# Designing a minibinder against ribosomal protein uS11

The target is small ribosomal subunit protein uS11 from Methylorubrum populi.

Target sequence: MAKEPTRVRRRERKNIVSGVAHVNASFNNTMITITDAQGNTISWSSAGAMGFKGSRKSTPYAAQVAAEDAGRKAAEHGMRTLEVEVSGPGSGRESALRALQAAGFTVTSIRDVTSIPHNGCRPRKRRRV

Starting binder sequence: DFRRRFFRAIRRARSEREAKRVIRRFYRRIQRQLRSGEISDDEEGDRQVAFMEVMTELGKTPRFRRSAGRLPAYFMELLAESQ

In silico complex, binder last:
Amino acid sequence: MAKEPTRVRRRERKNIVSGVAHVNASFNNTMITITDAQGNTISWSSAGAMGFKGSRKSTPYAAQVAAEDAGRKAAEHGMRTLEVEVSGPGSGRESALRALQAAGFTVTSIRDVTSIPHNGCRPRKRRRV
Amino acid sequence: DFRRRFFRAIRRARSEREAKRVIRRFYRRIQRQLRSGEISDDEEGDRQVAFMEVMTELGKTPRFRRSAGRLPAYFMELLAESQ
């Protein structure tokens, strides 16, 4: 039974210095998941998980609270540095980012990973050439 | 009811790939129900939280400890695709 490789890997992850914050700010919710570089979840939170209901789930304040919760839990694992991936059109994306920065994280990059080429009205004229 | 159905389905998964397939199937159903008006935006949001809660609970089970840790990131990818 190869128990030790699994246990050692999990035990050794208690000091995870850098990772990725995945922020989805939809019109109805803000969800934050923080992972290590391999995509293993370290912490998560959302406006709904913090108890916000209805239209309050989509407010900047609800996004701030969710980001603070997810960030605090990640910091307990020693995390200090985040790359941030944001998606969605919601108003909470900036508030979530600022909350992570205020929590003491160094944000090394910010990328919008919403799959949006200009989705219909005008495709690029020059395909392949 | 949704949480129970999802938990029952995903705990039967025998691999990370199979678990992702269950997540995608339930998520696609939610999107169809939202488009048809069968569920509201609030109901969709509650089900998104249920996804995360069930996946977290699954990760506390010894059988799933290796695979469940990456499922929330996969769900975030689905959210990004649907905007």

Every structure and outcome here comes from computed predictions rather than measurements.

## The target loops around N40 and K57

Does the D41A/F51M/G69S mutant of the binder represent an improvement on the starting design?

Result: Yes, a predicted improvement. On binder helix 4, S69 keeps glycine's backbone hydrogen bonds with target T41 and adds packing and a hydrogen bond to target N40. On helix 3, A41 gains a backbone hydrogen bond to target N28, while M51 makes no lasting contact. Serine's small polar side chain plausibly suits the N40 loop, but no replacement is tested alone. This mutant becomes the parent sequence, the best design so far and the basis for further changes.

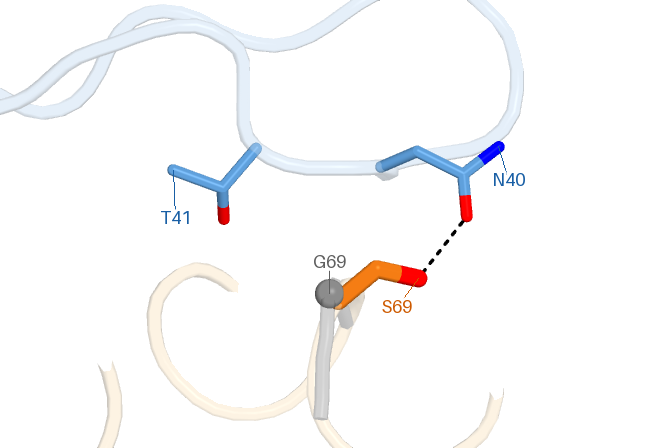
G69S beside target N40 and T41, with the old side chain gray, the new one orange and target residues blue. In every panel, a dashed line is a polar contact in that particular model; a bond that most other predictions lack is treated as absent in the text.

Can you tell whether D42E/P72N damages the interface?

Result: Yes, predicted binding suffers greatly. In the parent sequence, D42 forms a salt bridge with target K57, and P72 rests against target T41. The mutant cannot be placed reliably on the target, so its contacts are unknown. The longer acid may fit poorly, or losing proline may alter helix 4. Neither replacement is kept.

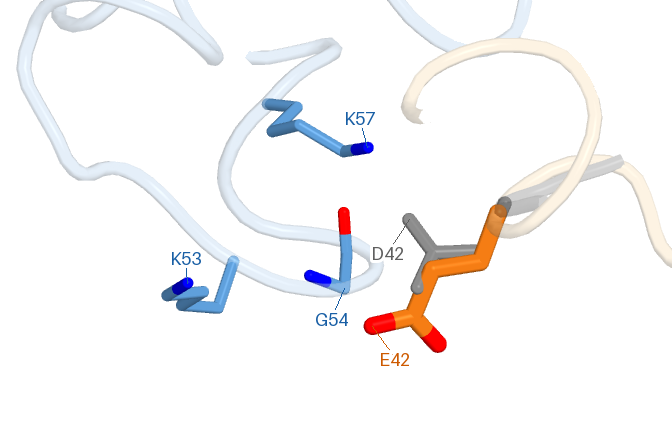
D42E laid onto the parent sequence's pose, with target K53, G54 and K57.

## The target strands and neighboring loops

What is your verdict on Q48W/M52Y/F75L: a help, a hindrance, or neither?

Result: A large predicted hindrance. Binder M52 originally lies against target M31 and W44, while binder F75 also meets M31 and Q48 just grazes it. No dependable bound arrangement emerges for the mutant. Bulky rings at 48 and 52 may crowd a surface that flexible methionine fits, and the parent sequence stands.

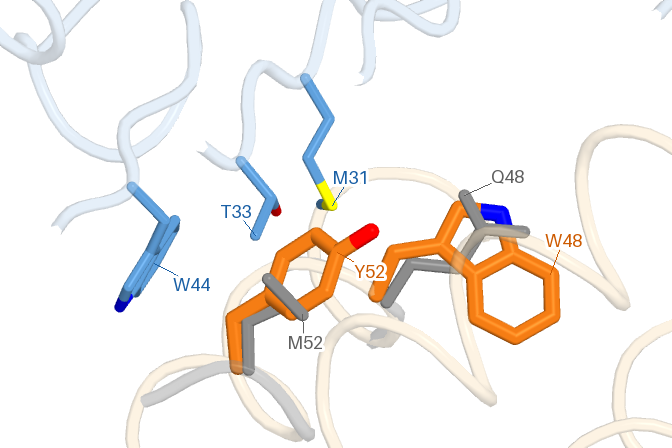
M52Y and Q48W laid onto the parent sequence's pose, with target M31, T33 and W44.

Suppose D46E/R70E is introduced. What happens to binding?

Result: Predicted binding decreases sharply. The acid at binder position 46 switches its salt bridge from target K57 to K53. Binder E70 still touches target N40 but lacks arginine's hydrogen bond to it. Reversing the charge at 70 may be costly, though the effects cannot be separated. Both replacements are dropped.

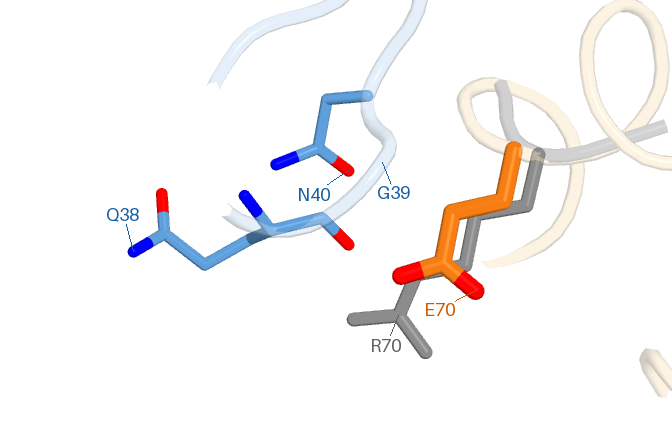
R70E beside target Q38, G39 and N40.

Does G45H/A73H make the binder–target association less stable?

Result: Yes, the modelled association becomes less stable. Binder G45 and A73 hardly reach the target. In their place, H45 hydrogen bonds to target N29, S46 and the G48 backbone, and H73 to target H22, while binder F75 loses target M31. The added bonds do not explain the decline; perhaps fitting large polar rings here costs more than they return. The parent sequence is unchanged.

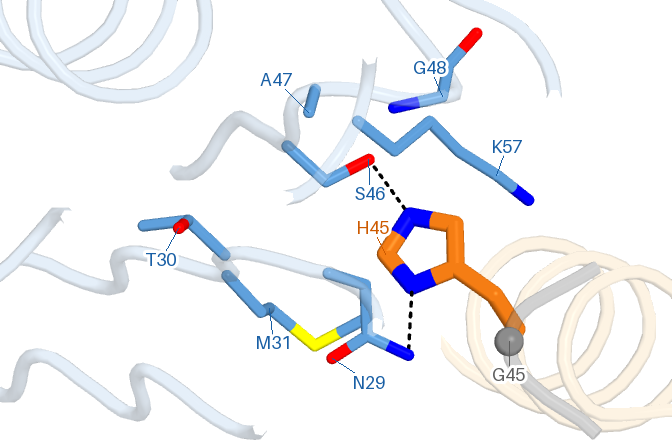
G45H among target N29, S46, G48 and K57.

Is Q48E/F64K an improvement for binding the target?

Result: No; predicted binding is about the same. Binder position 48 only brushes target M31, and as glutamate also N29. Position 64 has no consistent target contact as either residue. These peripheral sites appear to tolerate charge, but the replacements are not carried forward.

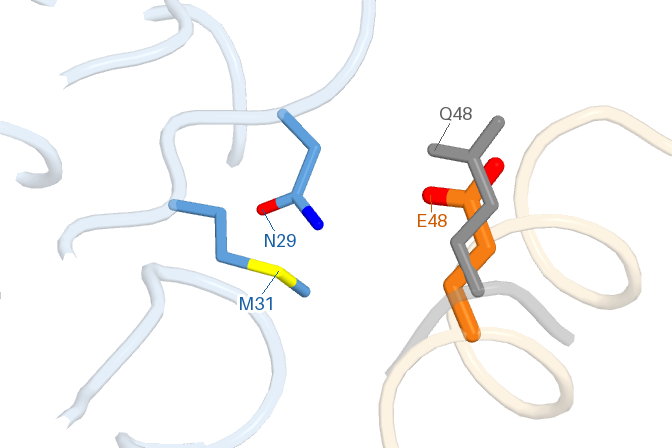
Q48E near target N29 and M31.

Would you say V49E/P72M/A73K damages the interface?

Result: Yes, binding is expected to suffer. Where valine makes only glancing contacts, binder E49 settles against target W44, S46 and G48 and hydrogen bonds to S46. However, binder M72 scarcely reaches target T41, and K73 finds no steady partner. Binder T56 loses its hydrogen bond to target W44, and S69 loses its bond to target N40 and its backbone pairing with T41. Those losses may outweigh the local gain, and the mutant is set aside.

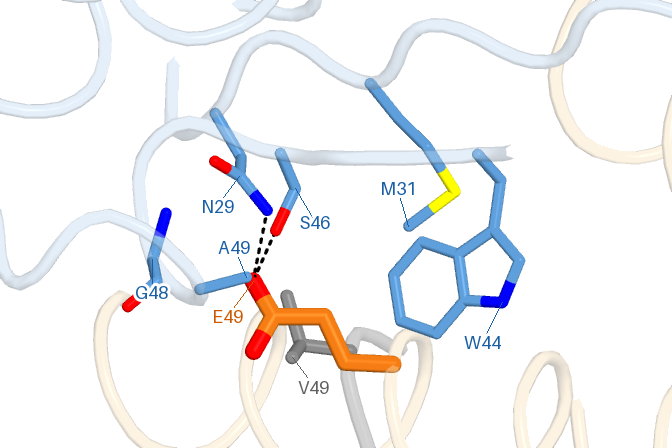
V49E beside target W44, S46 and G48.

## Helix 4 across target H22 and N24

How would you judge E77R/L79K: a help, a hindrance, or neither?

Result: A predicted help. Binder K79 lies against target N24 as leucine does, and position 77 still has no steady contact. Elsewhere, the binder's A41 backbone gains a hydrogen bond to target K57, R70 gains contact with target G39 but loses its bond to N40, and F75 leaves target M31. Lysine may suit the polar N24 neighborhood by combining a hydrocarbon stem with a charged tip. Both replacements enter the parent sequence.

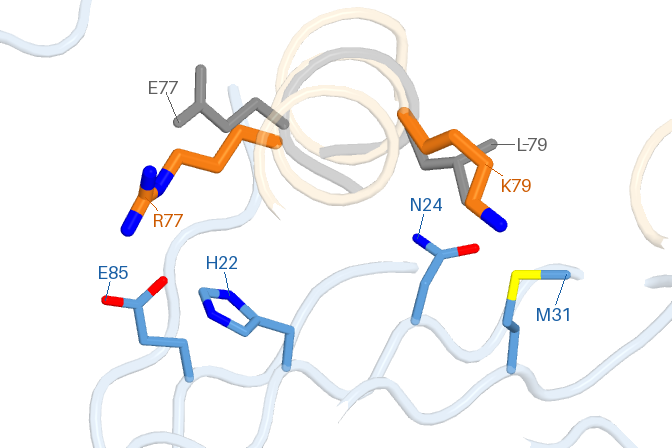
L79K and E77R, with target H22, N24, M31 and E85.

If R70A/M76R is introduced, what happens to binding?

Result: Computed binding decreases greatly. In the parent sequence, R70 leans on target G39 and N40, and M76 nestles among target H22, V23, N24, M31 and T33. The mutant has no trustworthy placement. Burying a charge against these strands is a plausible cause, as is trimming the side chain at 70. Neither change is retained.

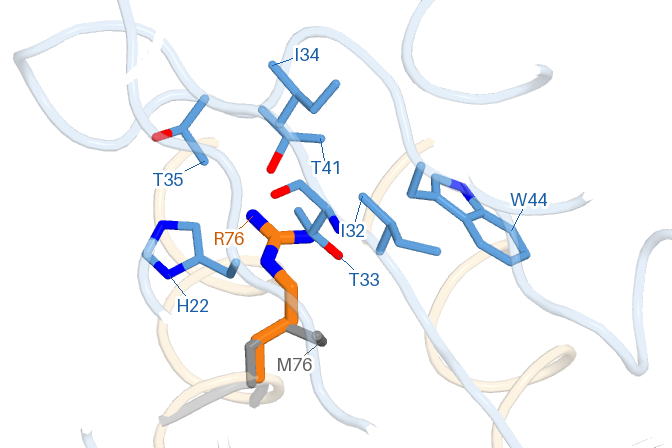
M76R laid onto the parent sequence's pose, with target H22, T33, T35 and W44.

Does D42H/K79L make the association less stable?

Result: Yes, it is predicted to be less stable. Binder D42 touches target K53, hydrogen bonds to the G54 backbone and forms a salt bridge with K57, whereas histidine only skims them. Binder L79 keeps the contact with target N24. Removing an acid beside these lysines probably hurts, although restoring leucine also undoes part of the earlier successful pair. The parent sequence stays.

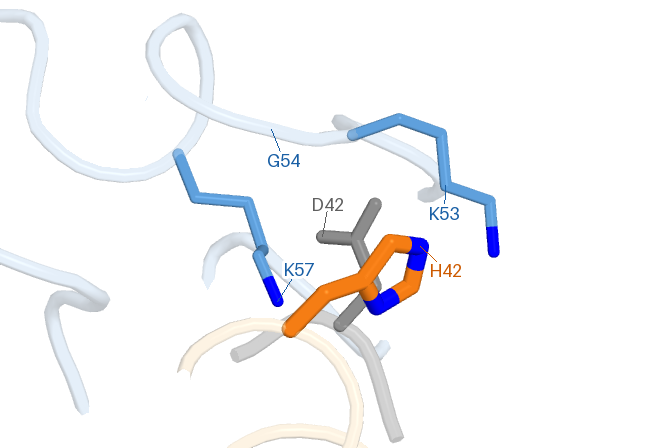
D42H beside target K53, G54 and K57.

## The rim near target N28 and S115, and the binder scaffold

Does E44D/A80L represent an improvement in binding?

Result: No, a large predicted regression. Binder D44 gains a hydrogen bond to target N28. Binder L80 still touches target V113 but loses alanine's backbone hydrogen bonds with target S115, and binder M76 and Q83 lose target V23 and G88, respectively. A larger side chain at 80 may hold the backbones apart. The mutant is discarded.

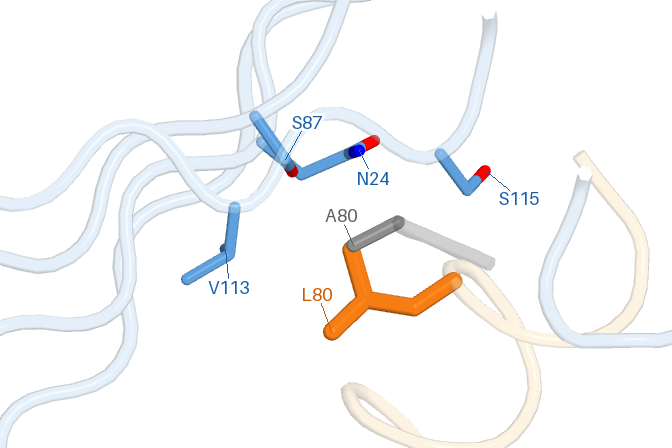
A80L with target N24, S87, V113 and S115.

Can you tell whether E44F/V49E damages the interface?

Result: Yes, modelled binding suffers. Binder F44 makes fuller contact with target N28. Binder V49 sits against target W44 and A49, whereas E49 meets target M31, S46 and G48, hydrogen bonding to the latter two. Glutamate here again adds bonds within a poorer mutant, perhaps because stripping water from its charge is costly. The parent sequence is retained.

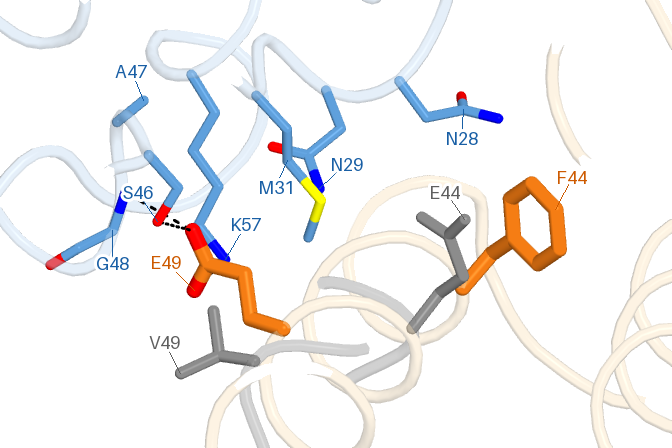
V49E and E44F, with target N28, M31, S46 and G48.

What is your verdict on I23V/A68V: a help, a hindrance, or neither?

Result: A help, according to the prediction. Neither binder position 23, on helix 2, nor 68, on helix 4, contacts the target steadily before or after. Binder K79 does gain contact with target M31. The contacts offer little explanation, though a subtle adjustment of the binder's fold is possible. This mutant becomes the parent sequence.

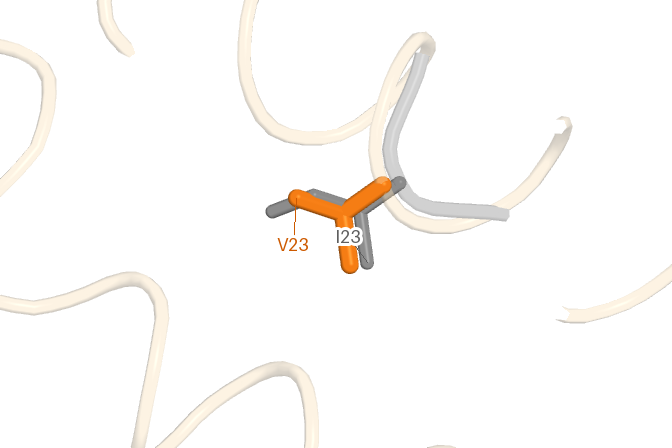
I23V in the binder, with no target residue close enough to be drawn.

## The target contacts of helices 3 and 4

Suppose D42N/R70V is introduced. What happens to binding?

Result: Predicted binding falls steeply. Binder N42 resembles aspartate in shape but is neutral, and it loses both the salt bridge to target K57 and the hydrogen bond to the G54 backbone. Binder V70 preserves contact with target G39 and N40. This points toward the charge at 42, although every mutant replacing R70 also fares much worse. Neither replacement is adopted.

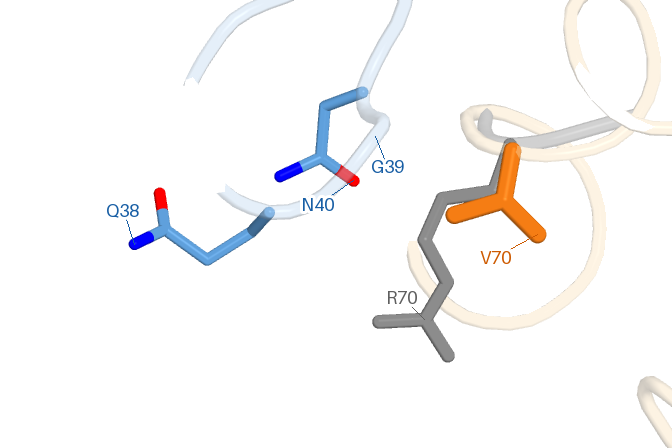
R70V beside target Q38, G39 and N40.

Does E44F/P72M/K79I make the association less stable?

Result: Yes, the computed association is far less stable. Binder F44 cannot make the hydrogen bond that E44 now forms with target N28, and I79 keeps target N24 but loses M31. Binder M72 still touches target T41, yet S69 loses its bond to target N40 and its backbone pairing with T41. The same losses accompany the earlier P72M, suggesting that proline helps position S69. The parent sequence holds.

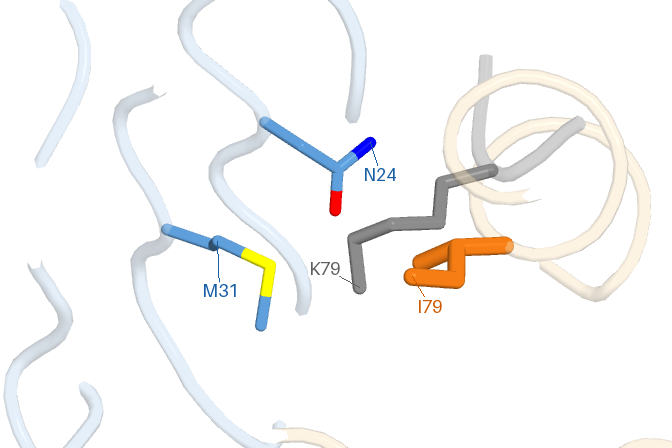
K79I beside target N24 and M31.

Does M76L/A80L represent an improvement in binding?

Result: No, a large predicted regression. Binder L76 retains target H22 and M31 but not V23, N24 or T33, perhaps because branched leucine lacks methionine's reach. Binder L80 again loses the backbone hydrogen bonds with target S115. Either replacement could be responsible, and neither is kept.

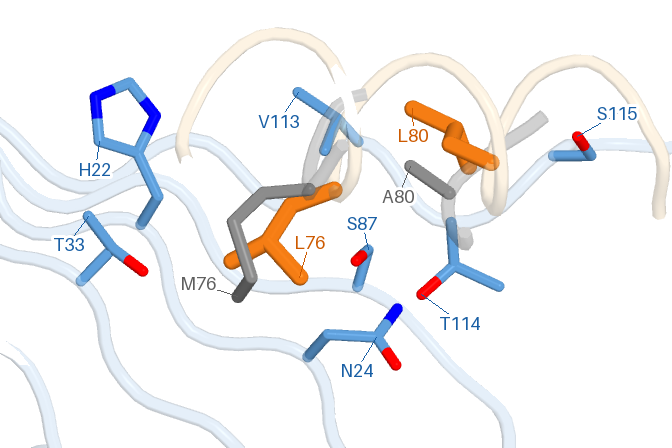
M76L and A80L, with target H22, N24, T33, V113 and S115.

## The whole interface

The best design carries I23V/D41A/F51M/A68V/G69S/E77R/L79K. It has a confidently modelled interface and is predicted to bind far better than the starting design.

Final binder sequence: DFRRRFFRAIRRARSEREAKRVVRRFYRRIQRQLRSGEISADEEGDRQVAMMEVMTELGKTPRFRRSVSRLPAYFMRLKAESQ

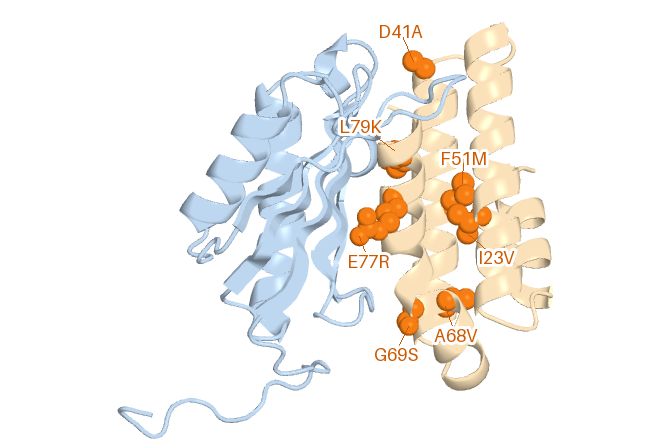
The final complex, with the target pale blue, the binder pale orange and side chains that differ from the start as orange spheres.

The predictions favor a nonpolar center on the binder: flexible M76 across the target's H22 and M31 strands, M52 and F75 against target M31, and compact V49 beside target A49. Binder M52, E53 and T56 engage target W44.

Around that center, they favor aspartates at binder positions 42 and 46 facing target K57 and K53, and E44 bonding to target N28. Binder S69, R70 and P72 hold the target's G39 to T41 stretch, K79 lies along target N24, and small A80 appears to allow backbone pairing with target S115.

They disfavor mutants that replace binder D42, R70 or P72, put charge at 49 or 76, shorten M76, or add bulk at 45, 52, 73 or 80. Because the replacements come in groups, each preference is an inference, but added hydrogen bonds alone repeatedly fail to deliver a better prediction.